Q: What surface of the target does the binder cover? The target is a Roadblock/LAMTOR2 domain-containing protein from Myxococcia.

Target sequence: MELEEILQALCGRVPEAIAAVLCDFEGELVVSARGEAQLPEGAEESLFDHVPRARRLTIPEPEYLLRLAAAEPCAILRMFHESGARIGLGALREIEVRYASVDMLVRQLSHEYYVVLFLRRPSLMALARHGLRAAGLAIEPHLA

Starting binder: MKTKYEEAKEILDEALALGPADVTIRIDANTGKAEVEVESPNPEIKRLIERFIKNLEELMKEE

Predicted complex (target, then binder):
């Protein structure tokens, strides 16, 4: 199964899924897939509250906004990766970020990659976590 | 003089030197608060990771 198909299956498993993306530890998007849920109106304000409003007056495409948000976990993931290297096992498995109308779930993979799932709130978090973990297992053989 | 990043990194290094752990970080971007779930056979790791999270909250406020 190709990487895009794995992400598409993840999105199809979770009704609240907006998108799923696979990123490297530099925050660069490798592959993405769209779910059936739409990014809520006004989500830009909660996702990019730290960005000056003057720069946000132009409404970017939803995929660009999600790409920017998916890069935010990189610093934390790199810190854990660097500290865990002495043990030979990564310690950080997941990051969950709650925004006003969206949840972002992140799972660390091997080889300095991570997978991100964006959910429209309210969502079935247990189903989403399960789906994300299954997708991570499916993706692992394709990394190297 | 240590930065908040360096202090957080030292705590994390100490915690992960004690052994394996499965860590989940939960961040509320609306409040800047973070919580952590830690599964490890060594409870000291959880205590250290909780201290790390407090330093991380301070780093996130500097964005």
């Amino acid at each position: 199964m190709e990487l895009e198909e794995i992400l598409q299956a993840l999105c199809g498993r979770v009704p609240e899924a907006i998108a799923a993306v696979l990123c490297d530890f530099e925050g660069e998007l490798v592959v993405s897939a769209r779910g059936e849920a739409q990014l809520p109106e006004g989500a830009e304000e909660s996702l990019f509250d730290h960005v000056p409003r003057a720069r946000r007056l132009t409404i970017p495409e939803p995929e660009y906004l999600l790409r920017l948000a998916a890069a935010e976990p990189c610093a934390i993931l790199r810190m854990f990766h660097e500290s865990g290297a002495r043990i030979g096992l990564g310690a950080l498995r997941e990051i969950e970020v709650r925004y006003a109308s969206v949840d972002m779930l992140v799972r660390q993979l091997s080889h300095e990659y991570y997978v991100v799932l964006f959910l429209r709130r309210p969502s079935l978090m247990a189903l989403a976590r399960h789906g994300l973990r299954a997708a991570g297992l499916a993706i692992e053989p394709h990394l190297a | 003089m240590k930065t908040k990043y360096e202090e957080a990194k030292e705590i994390l290094d100490e915690a992960l030197a004690l052994g394996p752990a499965d860590v989940t970080i939960r961040i509320d971007a609306n409040t800047g608060k973070a919580e952590v779930e830690v599964e490890s056979p060594n409870p000291e790791i959880k205590r250290l990771i909780e201290r790390f999270i407090k330093n991380l909250e301070e780093l996130m406020k500097e964005e």

A: It covers a helix and the exposed edge of a neighbouring sheet. The binder's first strand pairs with the target's backbone from A91 to R98, while its two helices lie against the target's I76, M79, F80 and S83. All structures and outcomes here are computed predictions, not measurements.

Q: Is the A21L, I25W design predicted to bind worse than the start?

A: Yes, far worse, with no reliable pose. The binder's loop residue A21 only grazes the target, but I25, on the pairing strand, rests against the target's F80 and L92. Tryptophan may be too bulky there, though the two substitutions cannot be separated.

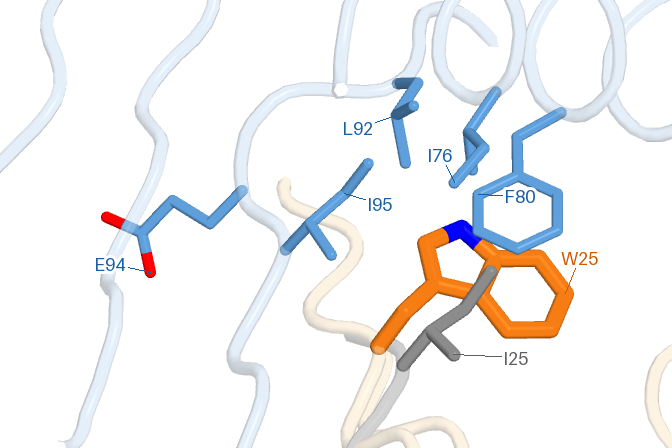
Binder substitution I25W near the target's F80 and L92, with the old side chain gray, the new one orange and target residues blue. Dashes in these pictures mark polar contacts in a single prediction; the text goes by what most predictions agree on, which may be fewer bonds.

Q: Would A21G, D22N and D28L likely compromise the binder's hold?

A: Yes, severely, and no convincing complex is predicted. D22, at the start of the strand, forms a salt bridge with the target's R93 that neutral asparagine cannot make. Glycine may also loosen the preceding loop, while D28 has little contact to lose.

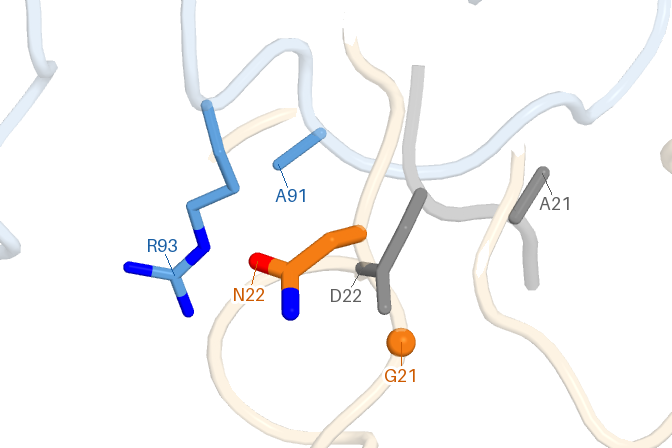
D22N and A21G beside the target's A91 and R93.

Q: What is the expected effect of D22E, V23I and V36A?

A: They are expected to enhance binding, and this becomes the current lead. E22 keeps the salt bridge to the target's R93. On the pairing strand, I23 still meets the target's L92 and adds packing on A91, though valine's contacts with F80 and E94 drop out. Position 36, on the second strand, makes no lasting contact. A better fit at 23 is plausible but unproven.

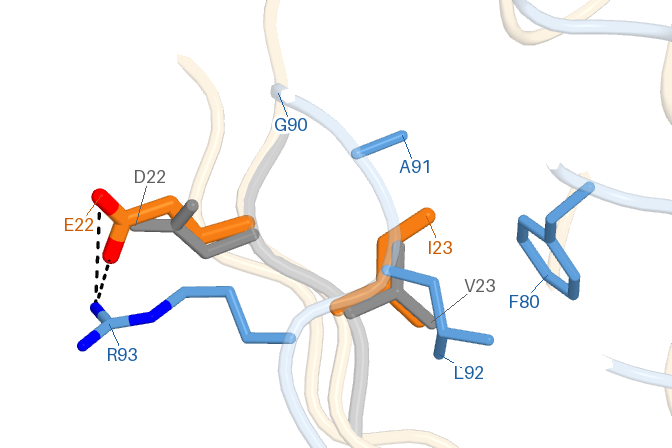
V23I and D22E with the target's F80, A91, L92 and R93.

Q: Is the L12A, R26M, A29L design predicted to bind worse than the current lead?

A: Yes, much worse, with no dependable pose. Alanine shortens first-helix L12, which covers the target's M79, F80 and S83. Methionine removes the strand's salt bridge from R26 to the target's E96, and leucine adds bulk where loop residue A29 bonds to the backbone of the target's R98. Any of these could be responsible.

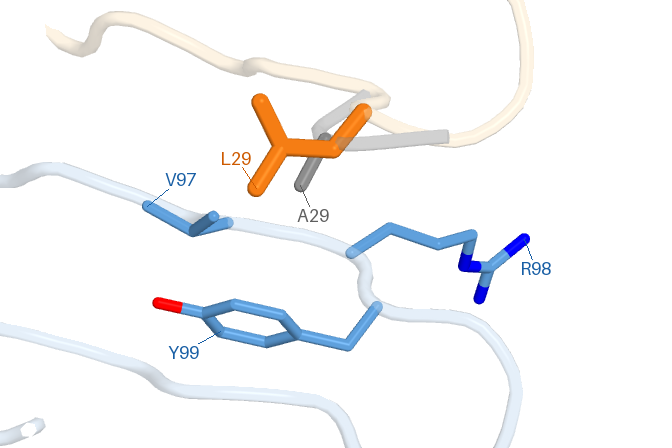
A29L beside the target's V97, R98 and Y99.

Q: Would L16I and E22M likely weaken the hold?

A: Yes, the predicted hold is weaker. In the first helix, L16 sits against the target's S83 and A91, which isoleucine only brushes. M22 still lies along the target's R93 but cannot pair with its charge. Both losses may contribute.

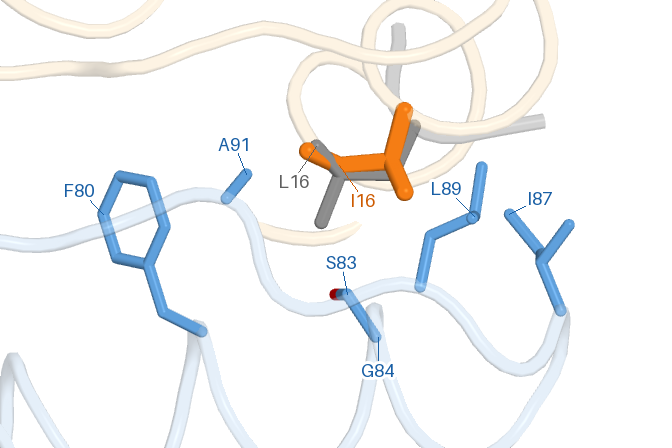
L16I near the target's S83, G84 and A91.

Q: What should K9M, I23L and D28N do to binding?

A: They are expected to diminish it. First-helix M9 keeps the contact with the target's M79 and adds S83, L23 adds F80, and position 28 stays peripheral. However, the binder's L16 comes away from S83, so the new contacts may come at the expense of the existing fit.

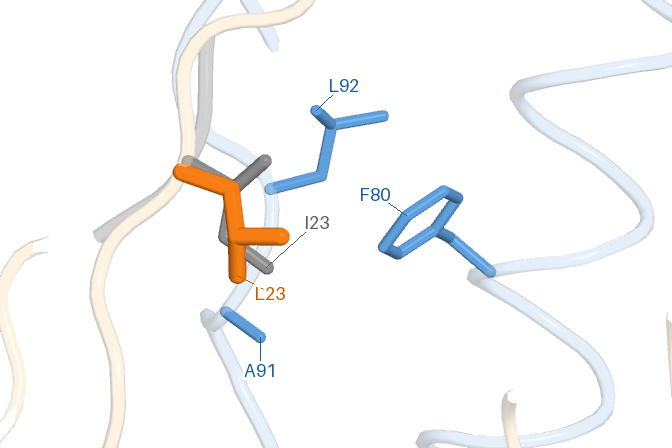
I23L with the target's F80, A91 and L92.

Q: Does the Y5F, L12F design bind worse in the predictions?

A: Yes, far worse. In the first helix, F5 touches the target's M79 as tyrosine does, but F12 keeps only F80 and loses M79 and S83. The binder's L56 also leaves the target's I76. A rigid ring at 12 may shift how the helices sit.

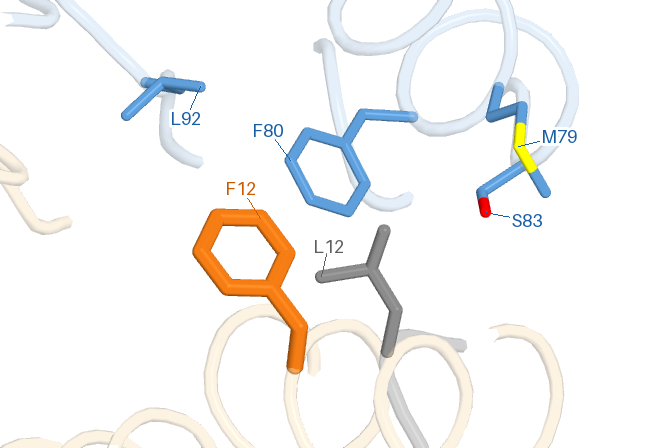
L12F with the target's M79, F80 and S83.

Q: Would K9R with I23L compromise the hold?

A: Yes, the predicted loss is large. R9 gains a salt bridge to the target's E82 but also approaches the positively charged R86. L23 again reaches F80, while the binder's L12 loses S83. Both designs containing L23 fare worse, which casts suspicion on it without isolating it.

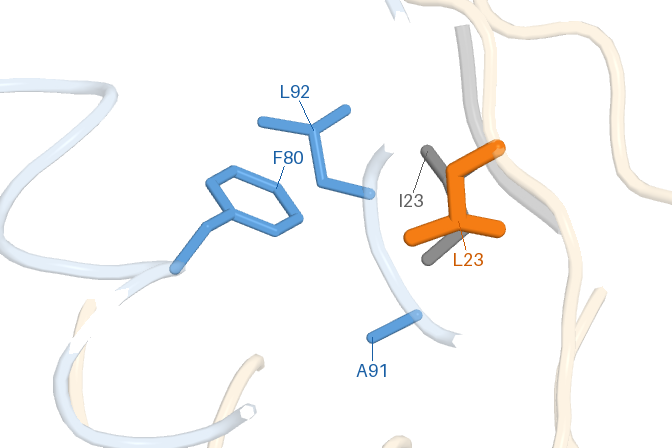
I23L against the target's F80, A91 and L92.

Q: What is the expected effect of Y5S, D28T and L56F?

A: Much weaker predicted binding. Serine gives up most of the tyrosine's contact with the target's M79, and T28 remains marginal. In the second helix, F56 keeps the target's I76 and adds E72. Farther away, the binder's L16 and N30 lose their contacts with the target's A91 and Y99, suggesting a shift across the interface.

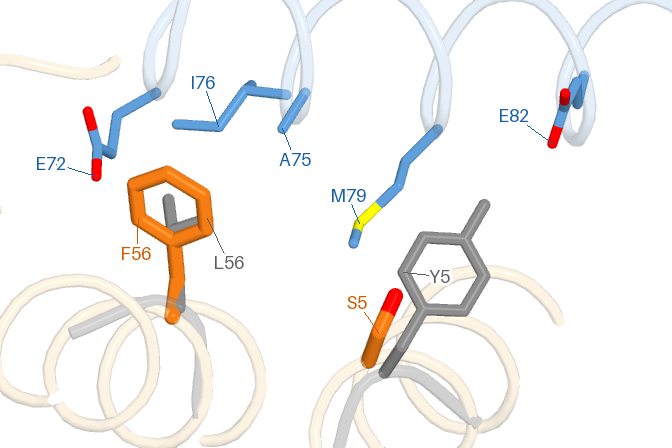
L56F and Y5S near the target's E72, I76 and M79.

Q: Is the T24I, G32I, P41D design predicted to be a worse binder?

A: No, a better one, and it becomes the current lead. I24 lies against the target's E94 just as threonine does, and neither second-strand position 32 nor loop position 41 makes steady contact. The binder's K9 gains packing on the target's E82. These contacts explain little, although isoleucine suits strands and might steady the binder's sheet.

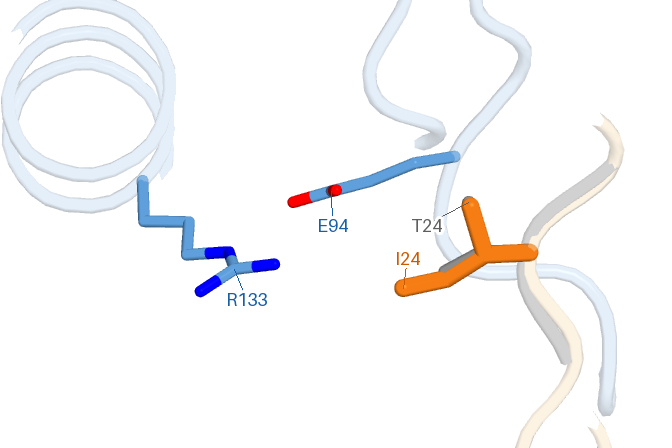
T24I with the target's E94 and R133.

Q: Would I23A and F52M likely loosen the hold?

A: Yes, greatly, leaving no trustworthy predicted pose. In the current lead, I23 touches the target's F80, A91 and L92, while second-helix F52 covers M79 and F80. Shrinking one and replacing the other's ring probably strips packing from both sides of F80.

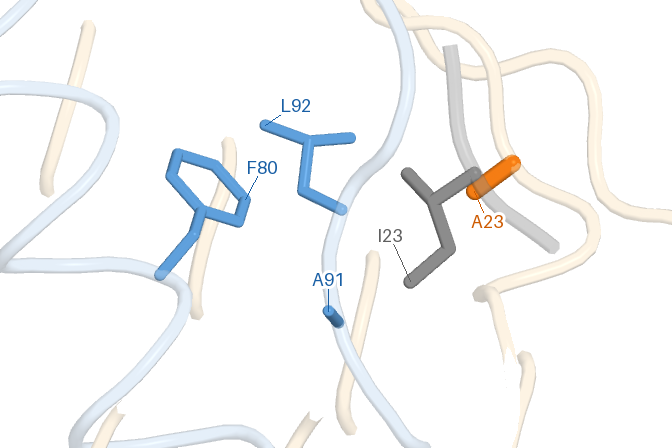
I23A with the target's F80, A91 and L92.

Q: How are K9R, L16K and I23Y expected to affect binding?

A: They are expected to diminish it sharply. R9 trades lysine's salt bridge with the target's E82 for a hydrogen bond to its backbone. K16 hydrogen bonds to the target's F80 backbone and S83 but loses A91, and Y23 extends to G90. Placing a charge and a large ring in this nonpolar area may cost more than the added contacts return.

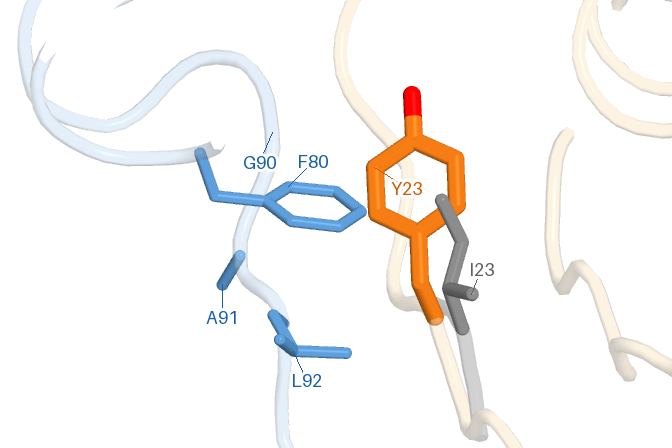
I23Y with the target's F80, G90, A91 and L92.

Q: Is the I23V, I25E, A29N design predicted to bind worse than the current lead?

A: Yes, far worse, and its placement is uncertain. Valine at 23 is already compatible with the starting complex, so the others are likelier causes. E25 would put a charge against the target's F80 and L92, and N29 enlarges the loop residue next to Y99.

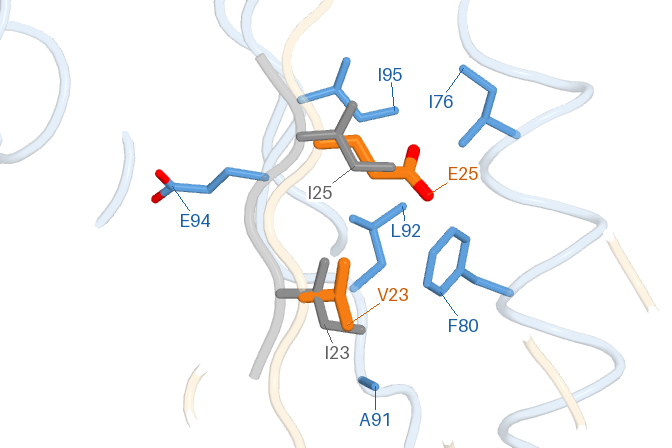
I25E and I23V, laid onto the earlier design's pose, near the target's F80, A91 and L92.

Q: Would E22I and L56S compromise the hold?

A: Very likely, with a large predicted loss and no reliable pose. Isoleucine removes the acid beside the target's R93, although in the current lead E22 only packs there. Small, polar serine would give up the leucine's nonpolar contact with the target's I76.

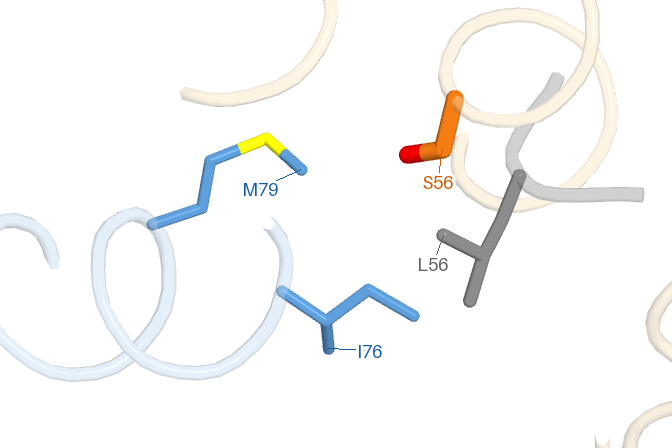
L56S near the target's I76 and M79.

Q: What is the expected effect of N30Q and L59Y?

A: Stronger predicted binding, making this the current lead. In the loop, Q30 rests on the target's A100, giving up asparagine's hydrogen bonds to the Y99 and A100 backbone. In the second helix, L59 has no steady contact, whereas tyrosine reaches the target's A75 and M79. That extra coverage is the likelier benefit, though it is not tested alone.

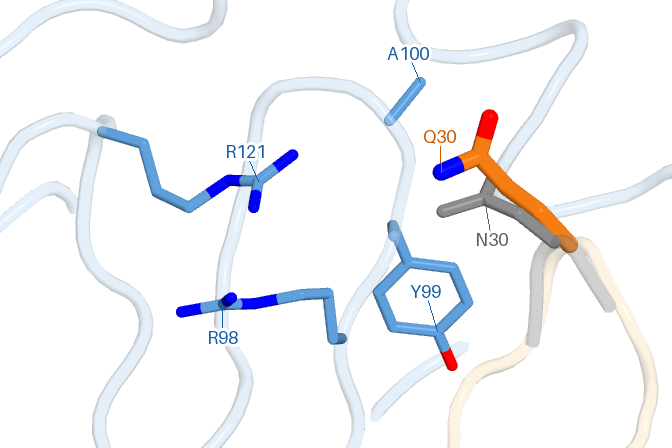
N30Q beside the target's R98, Y99 and A100.

Q: Is the E7Q, I49M, E63Q design predicted to bind worse?

A: No, comparably, so the current lead stays. First-helix position 7 remains out of contact, second-helix M49 just brushes the target's F80, and the terminal Q63 loses a faint contact with the target's H50. The binder's Y5 and A8 gain contacts with E82 and M79, without evident benefit.

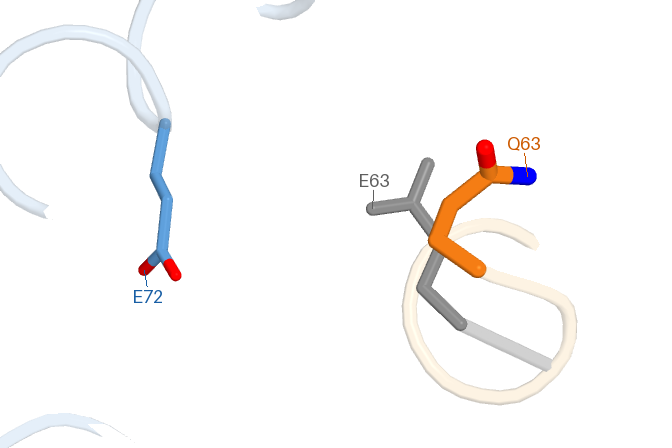
E63Q with the target's E72.

Q: Would E7Q and I49M alone compromise the hold?

A: Unlikely; the predicted hold stays about the same, and they are not kept. Q7 again makes no steady contact and M49 only skims the target's F80. Comparison with the previous design suggests that E63Q matters little too.

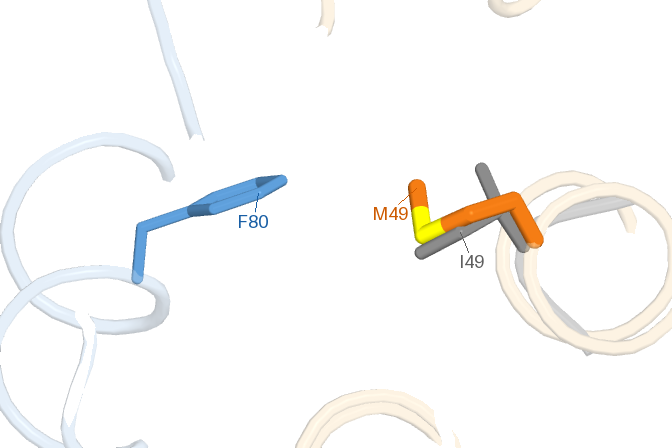
I49M near the target's F80.

Q: What should L12Q, I24T and F52I do to binding?

A: They are expected to weaken it greatly, and no credible pose emerges. L12 and F52 both cover the target's M79 and F80, so making one polar and the other smaller probably disrupts that patch. Threonine at 24 is tolerated in earlier leads, making it a lesser suspect.

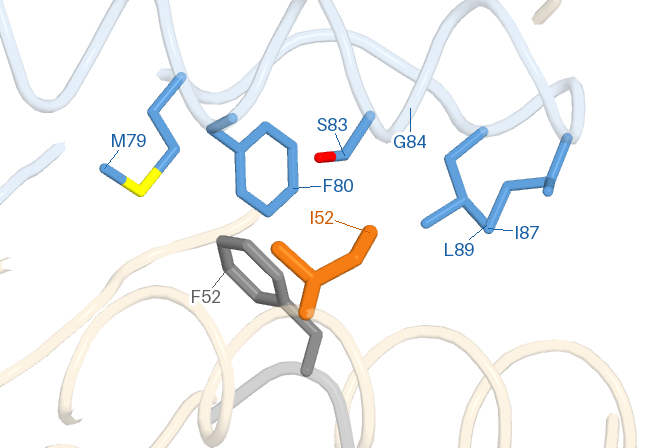
F52I near the target's M79, F80 and S83.

Q: Which design is best overall?

A: The one carrying D22E, V23I, T24I, N30Q, G32I, V36A, P41D and L59Y. It is predicted to bind far better than the start, with a confidently modelled interface.

Its sequence: MKTKYEEAKEILDEALALGPAEIIIRIDAQTIKAEAEVESDNPEIKRLIERFIKNLEEYMKEE

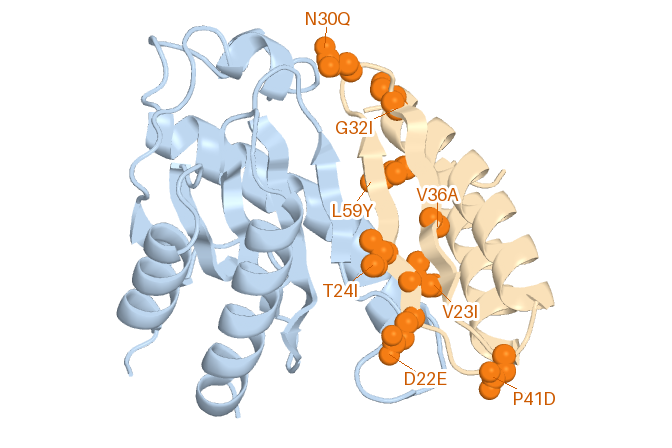
The whole final complex, with the target pale blue, the binder pale orange and side chains that differ from the start as orange spheres.

Q: What does this target want from a binder?

A: The predictions favor a strand whose backbone, at binder positions 23, 25, 27 and 29, pairs with the target's edge from A91 to R98. They favor isoleucine at 23 and 25 against the target's F80 and L92, an acid at 22 beside R93, arginine at 26 opposite E96, and a small residue at 29.

Over the target's helix, they favor nonpolar coverage: the binder's L12 and F52 on M79 and F80, Y5 on M79, L56 on I76, and Y59 reaching A75 and M79. The binder's L16 closes the patch at the target's A91.

They disfavor charges, oversized rings or shortened side chains in the central nonpolar patch, and extra contacts alone do not assure a gain. Because the substitutions come in groups, these preferences for individual positions remain inferences.